# Mutating a minibinder against an ABC transporter domain-containing protein

The target is an ABC transporter domain-containing protein.

Target sequence: MLEINNLCSGYRGVQVLNEVSLNVPKGEIITLIGANGAGKTTMMRTLSGTVETMSGTILFQGKPIEFRPTHYRVEKGLIHCPEGRELFPNMTVEENLLLGAYTIKTKDKIRENFEKVYNVFPRLYERKSQRAGTLSGGEQQMCAIGRGVMADPKLLILDEPSLGLSPKLTEEMFVLIMQINQTLKTTILLVEQKVADTLEIATYGYVLQTGRIVAEGPAAELKNNSIIHKAYLGI

Starting binder: MDIFDIFDMEQGKFNEEAVDQASEGFLKDLLKFFKQKKKLDEEYYKETDDEDYKEKFKRDVEIFKKGIELIESKL

Co-folded model of the target and the binder:
């Protein structure tokens, strides 16, 4: 689905990403783990096309995209669900979800995508006529992710979806992310700082530090890597 | 109020009666959405070299501009 090879990017005068390589196979949950300042934001902006690729390649569905405009990437189904949950608080749940489908051309497809979202997030269906501003923080996060699903993603990038959630709501959120992948077969790149919960649902992970991939492997091996476990799992 | 009761993006048409009946809070949210999309399509217009896409984004920018003006006239 996504293949990044020796990617360098950053801002004028400052290179932030240094020869980053990673793969996101179709139908899998892959995680990119890093602390604040590791380069996660620059990675997301480079994939979205708002930060220029200095060198390396980005293949999306087998096609180079590193020099394609941002709108091309979105049209091809590269959908970024950003860390900010900017819902429209005076619109209902259903209205917020519908805005995620503003590029979808047919009502049948929009209806199909509503069914997908409500199947994965039945709590949103129960509250579909409720104003989004009156939802709990966890429900607002589900609505923001559901809005991403409404865009019919080929690759869904979830940017710190657990940020600001209680431990209980974080656990529920990761269960629902796994349900999206299992039920809809959506390919997911999960960008997080919270390593332990993330590795419970991902199949493979990458650890980003100071703009470089410093570790990678199957989630089971990363869980058991004592150096990485101590550095990122909060021993 | 359904956003598509006010606005048909495919046809680029606005229902002024529906705008008149919408709550102030809903209109403020819709205005924010239209401003965000207008800005996004302006960036896409600058970014693309494809003439068909340039025409699409130019058209979309004008549609959102009309929506912004209509909503602002009611606020």
């Amino acid at each position: 689905m996504l293949e990044i090879n020796n990617l360098c990017s950053g801002y004028r005068g400052v290179q932030v990403l240094n020869e980053v390589s990673l793969n996101v196979p179709k139908g899998e949950i892959i995680t990119l783990i890093g602390a604040n300042g590791a380069g996660k934001t620059t990675m997301m902006r480079t994939l979205s096309g708002t930060v220029e690729t200095m060198s390396g390649t980005i293949l999306f569905q087998g096609k180079p995209i590193e020099f394609r405009p941002t709108h091309y990437r979105v049209e091809k189904g590269l959908i970024h669900c950003p860390e900010g949950r900017e819902l429209f608080p005076n619109m209902t749940v259903e209205e917020n979800l519908l805005l995620g489908a503003y590029t979808i051309k047919t009502k049948d497809k929009i209806r199909e995508n509503f069914e997908k979202v409500y199947n994965v997030f039945p709590r949103l269906y129960e509250r579909k006529s409720q104003r989004a501003g009156t939802l709990s923080g966890g429900e607002q996060q589900m609505c923001a992710i559901g809005r991403g699903v409404m865009a019919d993603p080929k690759l869904l990038i979830l940017d710190e979806p657990s940020l600001g959630l209680s431990p209980k709501l974080t656990e529920e959120m990761f269960v629902l992310i796994m349900q999206i992948n299992q039920t809809l077969k959506t390919t997911i790149l999960l960008v997080e700082q919270k390593v332990a919960d993330t590795l419970e649902i991902a199949t493979y992970g990458y650890v980003l530090q100071t703009g470089r991939i410093v570790a990678e492997g199957p989630a089971a091996e990363l869980k058991n890597n004592s150096i990485i476990h101590k550095a990122y799992l909060g021993i | 109020m359904d956003i598509f009761d006010i606005f048909d993006m495919e046809q680029g048409k606005f229902n002024e009666e529906a705008v008149d009946q919408a709550s102030e809070g809903f209109l403020k949210d819709l205005l924010k959405f239209f401003k965000q999309k207008k800005k996004l399509d302006e960036e896409y217009y600058k970014e693309t070299d494809d003439e068909d896409y340039k025409e699409k984004f130019k058209r979309d920018v004008e549609i959102f501009k009309k929506g912004i003006e209509l909503i602002e006239s009611k606020l």

All structures and outcomes below are computed predictions, and none has been tested experimentally.

## 1. F4W and K37L

F4W with K37L is predicted to be tolerated, with no clear gain. The larger ring at binder position 4 still rests against target L98, and L37 retains the lysine's contact with target Y102, although binder F33 loses touch with that tyrosine. Neither new side chain finds an additional partner, and the starting design remains the parent.

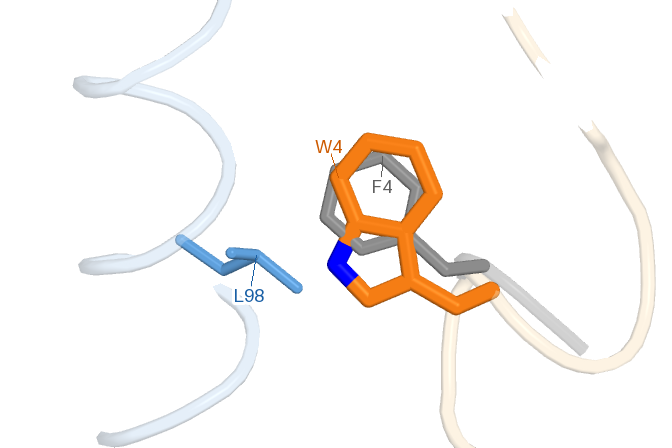
F4W beside target L98, with the old side chain in gray, the new one in orange and target residues in blue. In every panel, a dashed line is a polar contact in that particular model; a bond that most other predictions lack is treated as absent in the text.

## 2. Q11R

Q11R leaves predicted affinity essentially unchanged. Neither glutamine nor arginine makes a stable target contact from this position in helix 1, so the added charge appears to have nothing to act on. The parent is retained.

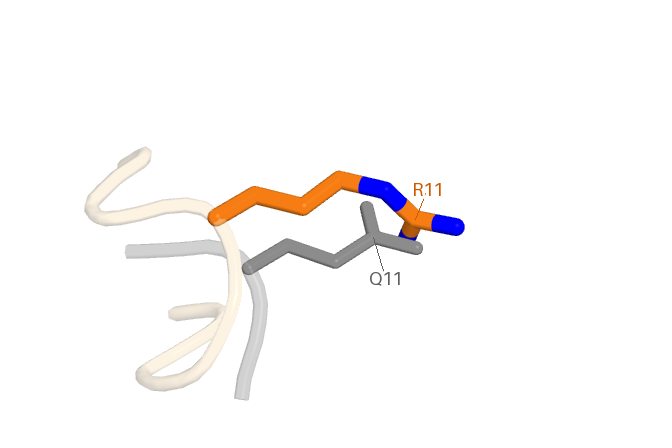
Q11R, with no target residue near enough to be drawn.

## 3. F7Y and K37L

With F7Y and K37L, predicted affinity falls. Binder position 7 has no lasting target contact with either ring. In helix 3, L37 and F33 both lose target Y102, while binder L40 picks it up. This rearrangement may be unfavorable, but K37L was tolerated alongside F4W, so it cannot simply be blamed. Both mutations are discarded.

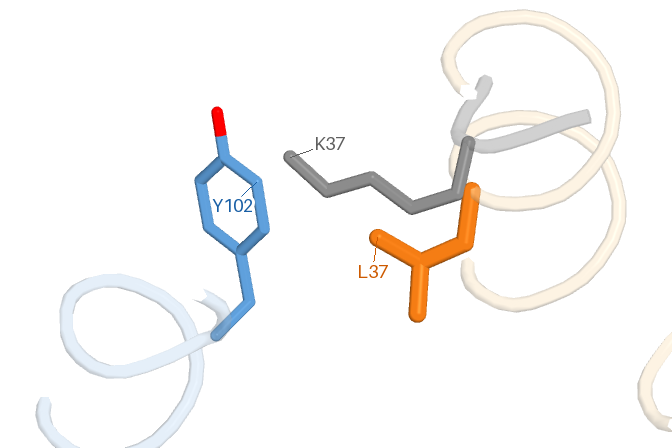
K37L and target Y102.

## 4. M1I and E47R

The pair M1I and E47R scores below the parent. Binder position 1 keeps its hydrogen bond to target E95, which uses the binder's backbone. E47 had lain against target P69 and T70, hydrogen-bonding to the threonine's side chain and backbone, whereas R47 only grazes target G49 and T50.

Binder Y44 takes over contacts with P69 and T70, but Y44 and T48 leave target H71, and binder Y53 loses its hydrogen bond to target E75. Losing the acceptor at 47 probably unsettles this patch, and the pair is dropped.

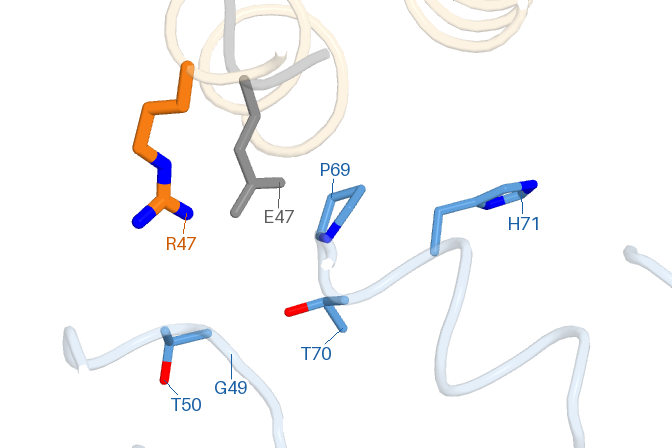
E47R with target G49, T50, P69, T70 and H71.

## 5. F4W and D41H

Combining F4W with D41H is predicted to be strongly advantageous. Binder W4 now reaches target Y102 as well as L98. In helix 3, D41 had no stable contact, but H41 both lies against Y102 and hydrogen-bonds to it, as suits a polar ring meeting a tyrosine.

F4W brought no gain in step 1, which suggests that H41 matters, alone or together with W4. This design becomes the parent.

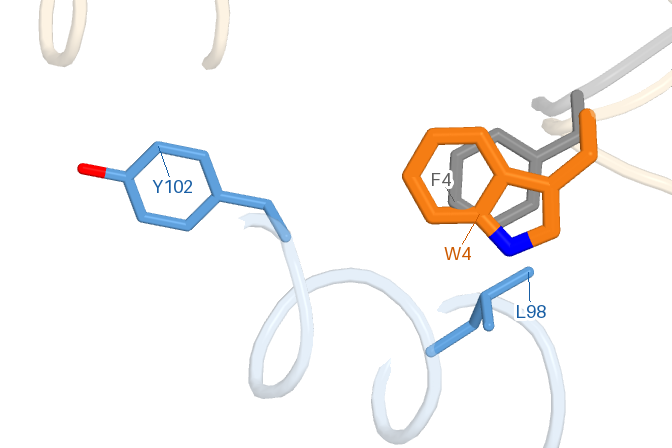
F4W with target L98 and Y102.

## 6. M1D and K37F

After M1D and K37F, predicted binding is much weaker. Binder D1 loses the backbone hydrogen bond to target E95 and hardly meets that residue, possibly through repulsion between the acids. F37 still touches target Y102, but binder F33 and H41 lose it, including the histidine's hydrogen bond. The bulky ring may crowd out its neighbors. Either mutation could be responsible, and neither is kept.

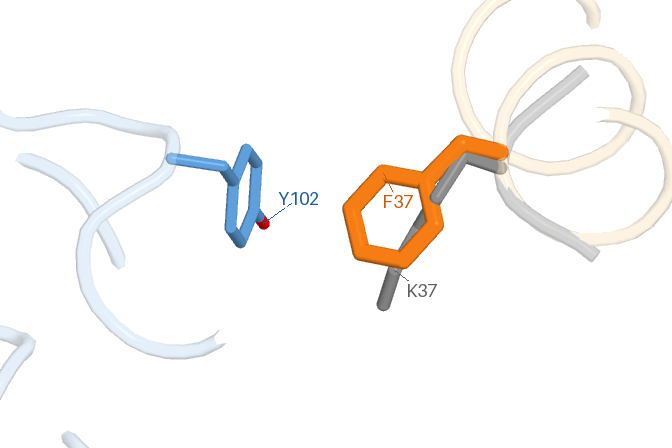
K37F and target Y102.

## 7. D29S and F57Y

D29S together with F57Y is predicted to be severely damaging. Binder D29 had hydrogen-bonded to the side chain and backbone of target N90. The shorter serine still touches target F88 and M91 but loses N90 altogether.

In helix 4, Y57 forms hydrogen bonds to target H71 and E75, and binder K56 gains a salt bridge to E75, while binder Y53 loses its hydrogen bond there. The new polar contacts evidently do not compensate, and the loss of N90 is a plausible cause. The parent stands.

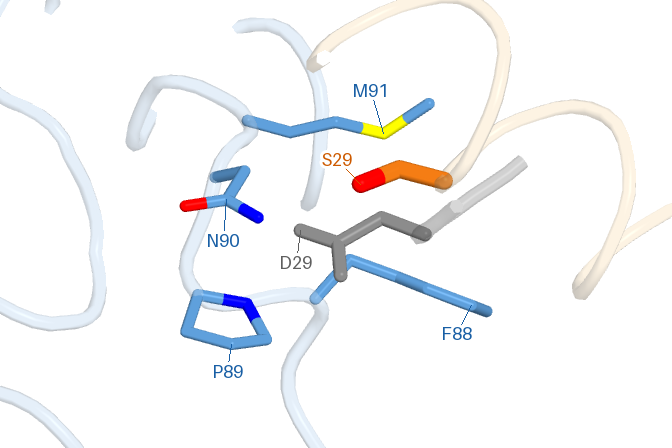
D29S with target F88, P89, N90 and M91.

## 8. K32E

The predicted effect of K32E is positive. Lysine and glutamate both lie against target F88 from helix 3, and the only gain is a contact between binder I3 and target L98. These contacts do not explain the result well, although reversing the charge could alter the wider electrostatics. K32E is carried forward.

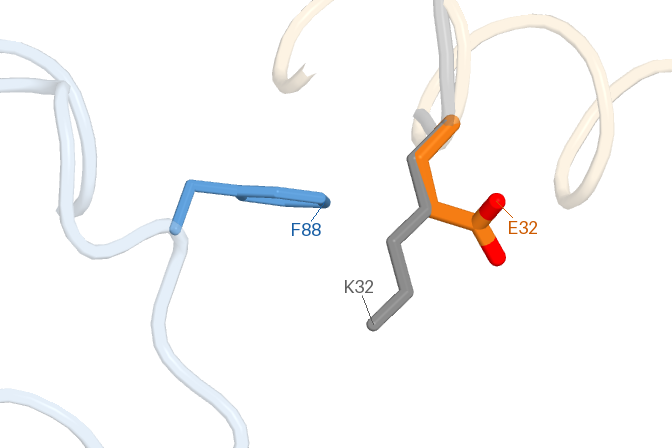
K32E and target F88.

## 9. F7Y and K37L

On the updated parent, F7Y with K37L scores below it. Binder F7 now touches target Y102, a contact that Y7 does not hold. L37 stays against Y102, but binder H41 loses its packing there, and binder I3 and Y53 lose packing against target E95 and E75, respectively.

Both designs with Y7 fare worse, hinting that the hydroxyl is unwelcome, though it is never tested alone. The pair is set aside.

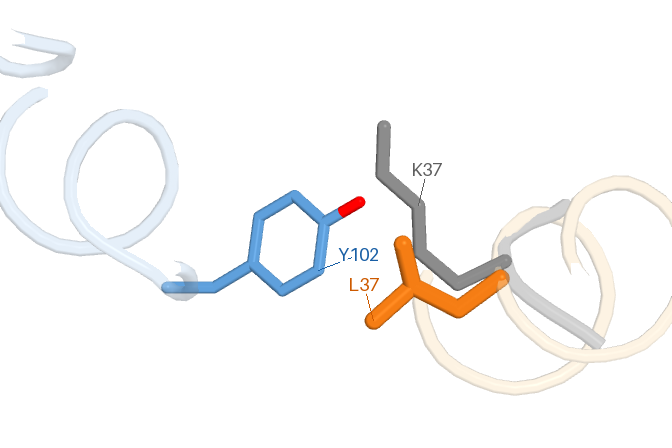
K37L beside target Y102.

## 10. E10L and Q11R

E10L and Q11R together raise predicted affinity. Neither binder position previously had a stable contact. L10 now offers a nonpolar surface to target Y102, and R11 hydrogen-bonds to the backbone of target Y102 and I104, where carbonyl oxygens suit arginine's donors.

Helix 1 also shifts its contacts: I3 gains target E94 and F114 while leaving L99, and W4 gains target R111. Binder H41 and F64 lose packing against Y102. Since Q11R alone was neutral on the starting design, L10 may help bring the arginine within reach. Both mutations enter the parent.

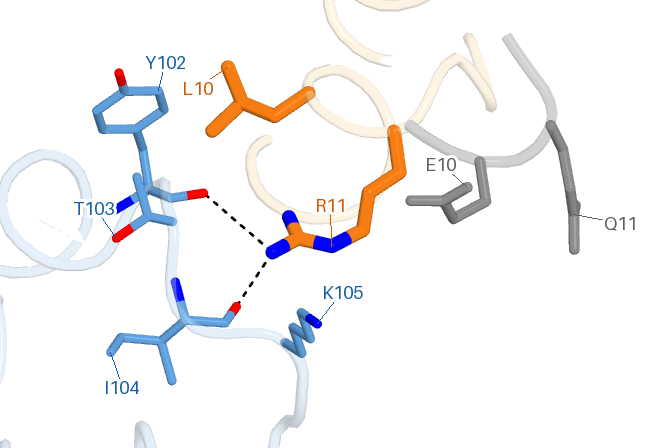
E10L and Q11R with target Y102, T103, I104 and K105, the old binder overlaid on the new pose.

## 11. D29E

D29E is predicted to be tolerated, scoring about level with the parent. The longer binder side chain keeps the hydrogen bond to the target N90 backbone and adds bonds to the N90 side chain and M91 backbone, while trading packing against M91 for P89. Either acid appears to suit this loop, and the extra bonds bring no clear benefit. D29 stays.

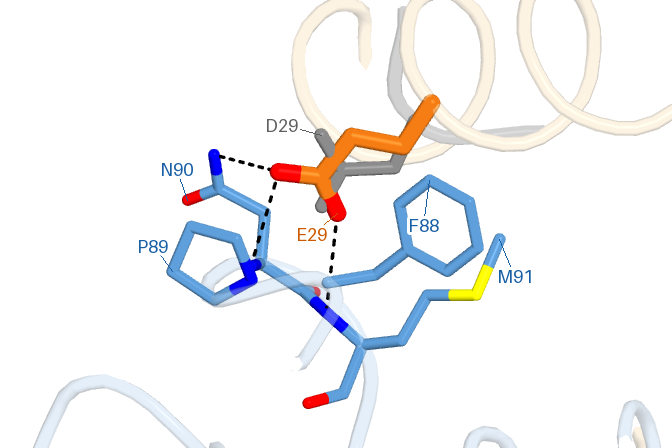
D29E with target F88, P89, N90 and M91.

## 12. F26I and F33D

For F26I with F33D, the predicted effect is negative. Binder F26 had covered target M91 and E95, whereas I26 merely brushes target N90. D33 remains against target F88 and L99 but no longer reaches Y102, where binder H41 regains packing. Removing both rings from helix 3 and placing a charge against nonpolar residues is probably costly. Neither mutation is adopted.

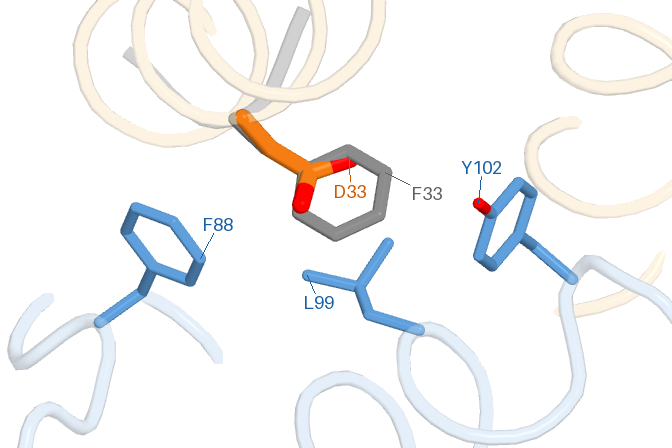
F33D with target F88, L99 and Y102.

## 13. I3F and F33L

Predicted binding is weaker with I3F and F33L. Binder F3 meets the same target residues as isoleucine: E94, E95, L98 and F114. However, binder I6 loses L98 and binder F26 loses E95, perhaps displaced by the larger ring.

L33 keeps target F88 and L99 but, like D33, misses Y102, which H41 again packs against. Nonpolar character alone may therefore be insufficient at 33. The parent is unchanged.

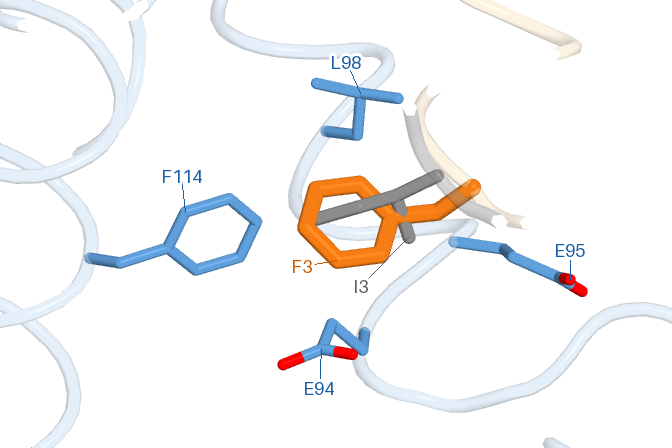
I3F with target E94, E95, L98 and F114.

## 14. F7L and L10R

F7L plus L10R scores far below the parent. Binder F7 by now spans target K105, T106, K107 and I110, and the smaller leucine holds only K107 and I110. R10 stays against target Y102 and adds a hydrogen bond to the target L98 backbone. That bond may not repay the lost ring surface and the cost of partly burying a charge. Both mutations are rejected.

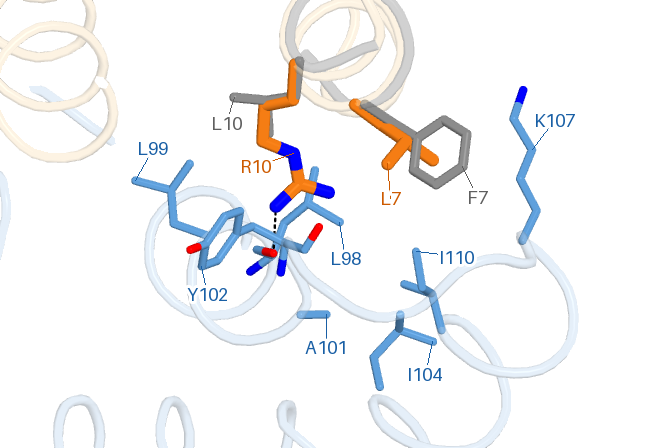
F7L and L10R with target L98, L99, A101, Y102, I104, K107 and I110.

## 15. I6N and Y53K

With I6N and Y53K, predicted affinity falls sharply. Binder I6 had fitted against target E95 and L98, which the polar N6 scarcely reaches. K53 keeps contact with target H71 and replaces the tyrosine's hydrogen bond to target E75 with a salt bridge. The loss of nonpolar or aromatic surface likely outweighs that pairing, though the two effects cannot be separated. The parent is kept.

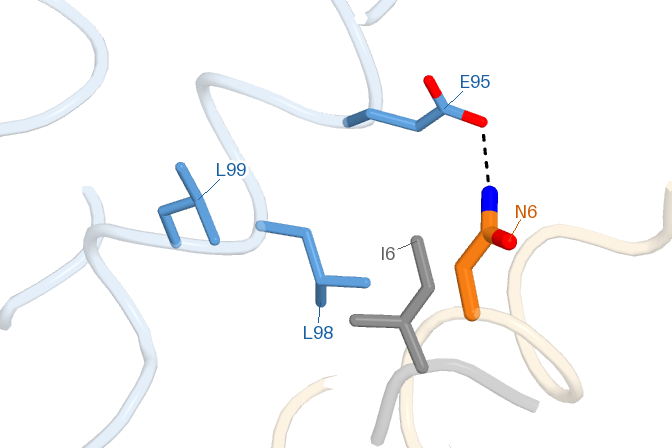
I6N with target E95, L98 and L99.

## What the predictions favor

The best design comes from step 10. It carries F4W, E10L, Q11R, K32E and D41H, scores far above the starting binder and has a confidently predicted interface.

Final binder: MDIWDIFDMLRGKFNEEAVDQASEGFLKDLLEFFKQKKKLHEEYYKETDDEDYKEKFKRDVEIFKKGIELIESKL

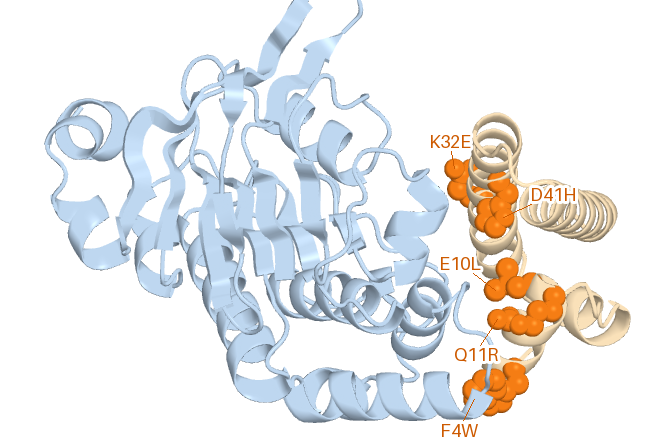
The final complex, with the target in pale blue, the binder in pale orange and mutated side chains as orange spheres.

Most mutations were tested in pairs, so preferences at individual positions are largely inferred. In binder helix 1, the predictions favor aliphatic I3 and I6 against target E95 and L98, and aromatic W4 and F7 against target K107 and I110. Target Y102 is central: binder L10, F33 and K37 surround it, H41 hydrogen-bonds to it, and R11 engages its backbone and that of I104.

At the target loop from F88 to M91, the predictions favor binder F26 and F33 for packing, either acid at 29 to hydrogen-bond with N90, and glutamate over lysine at 32. At the target patch from P69 to E75, they favor keeping E47 as an acceptor for T70, with binder Y44, Y53 and F57 against H71.

The predictions argue against polar or charged replacements at binder positions 6, 10 and 33, smaller side chains at 7, 26, 29 and 33, and bulky rings at 3 and 37. Designs with aspartate at 1, tyrosine at 7 or 57, arginine at 47 or lysine at 53 also fare worse. An extra hydrogen bond or salt bridge does not reliably raise predicted affinity, particularly when existing contacts are lost along the way.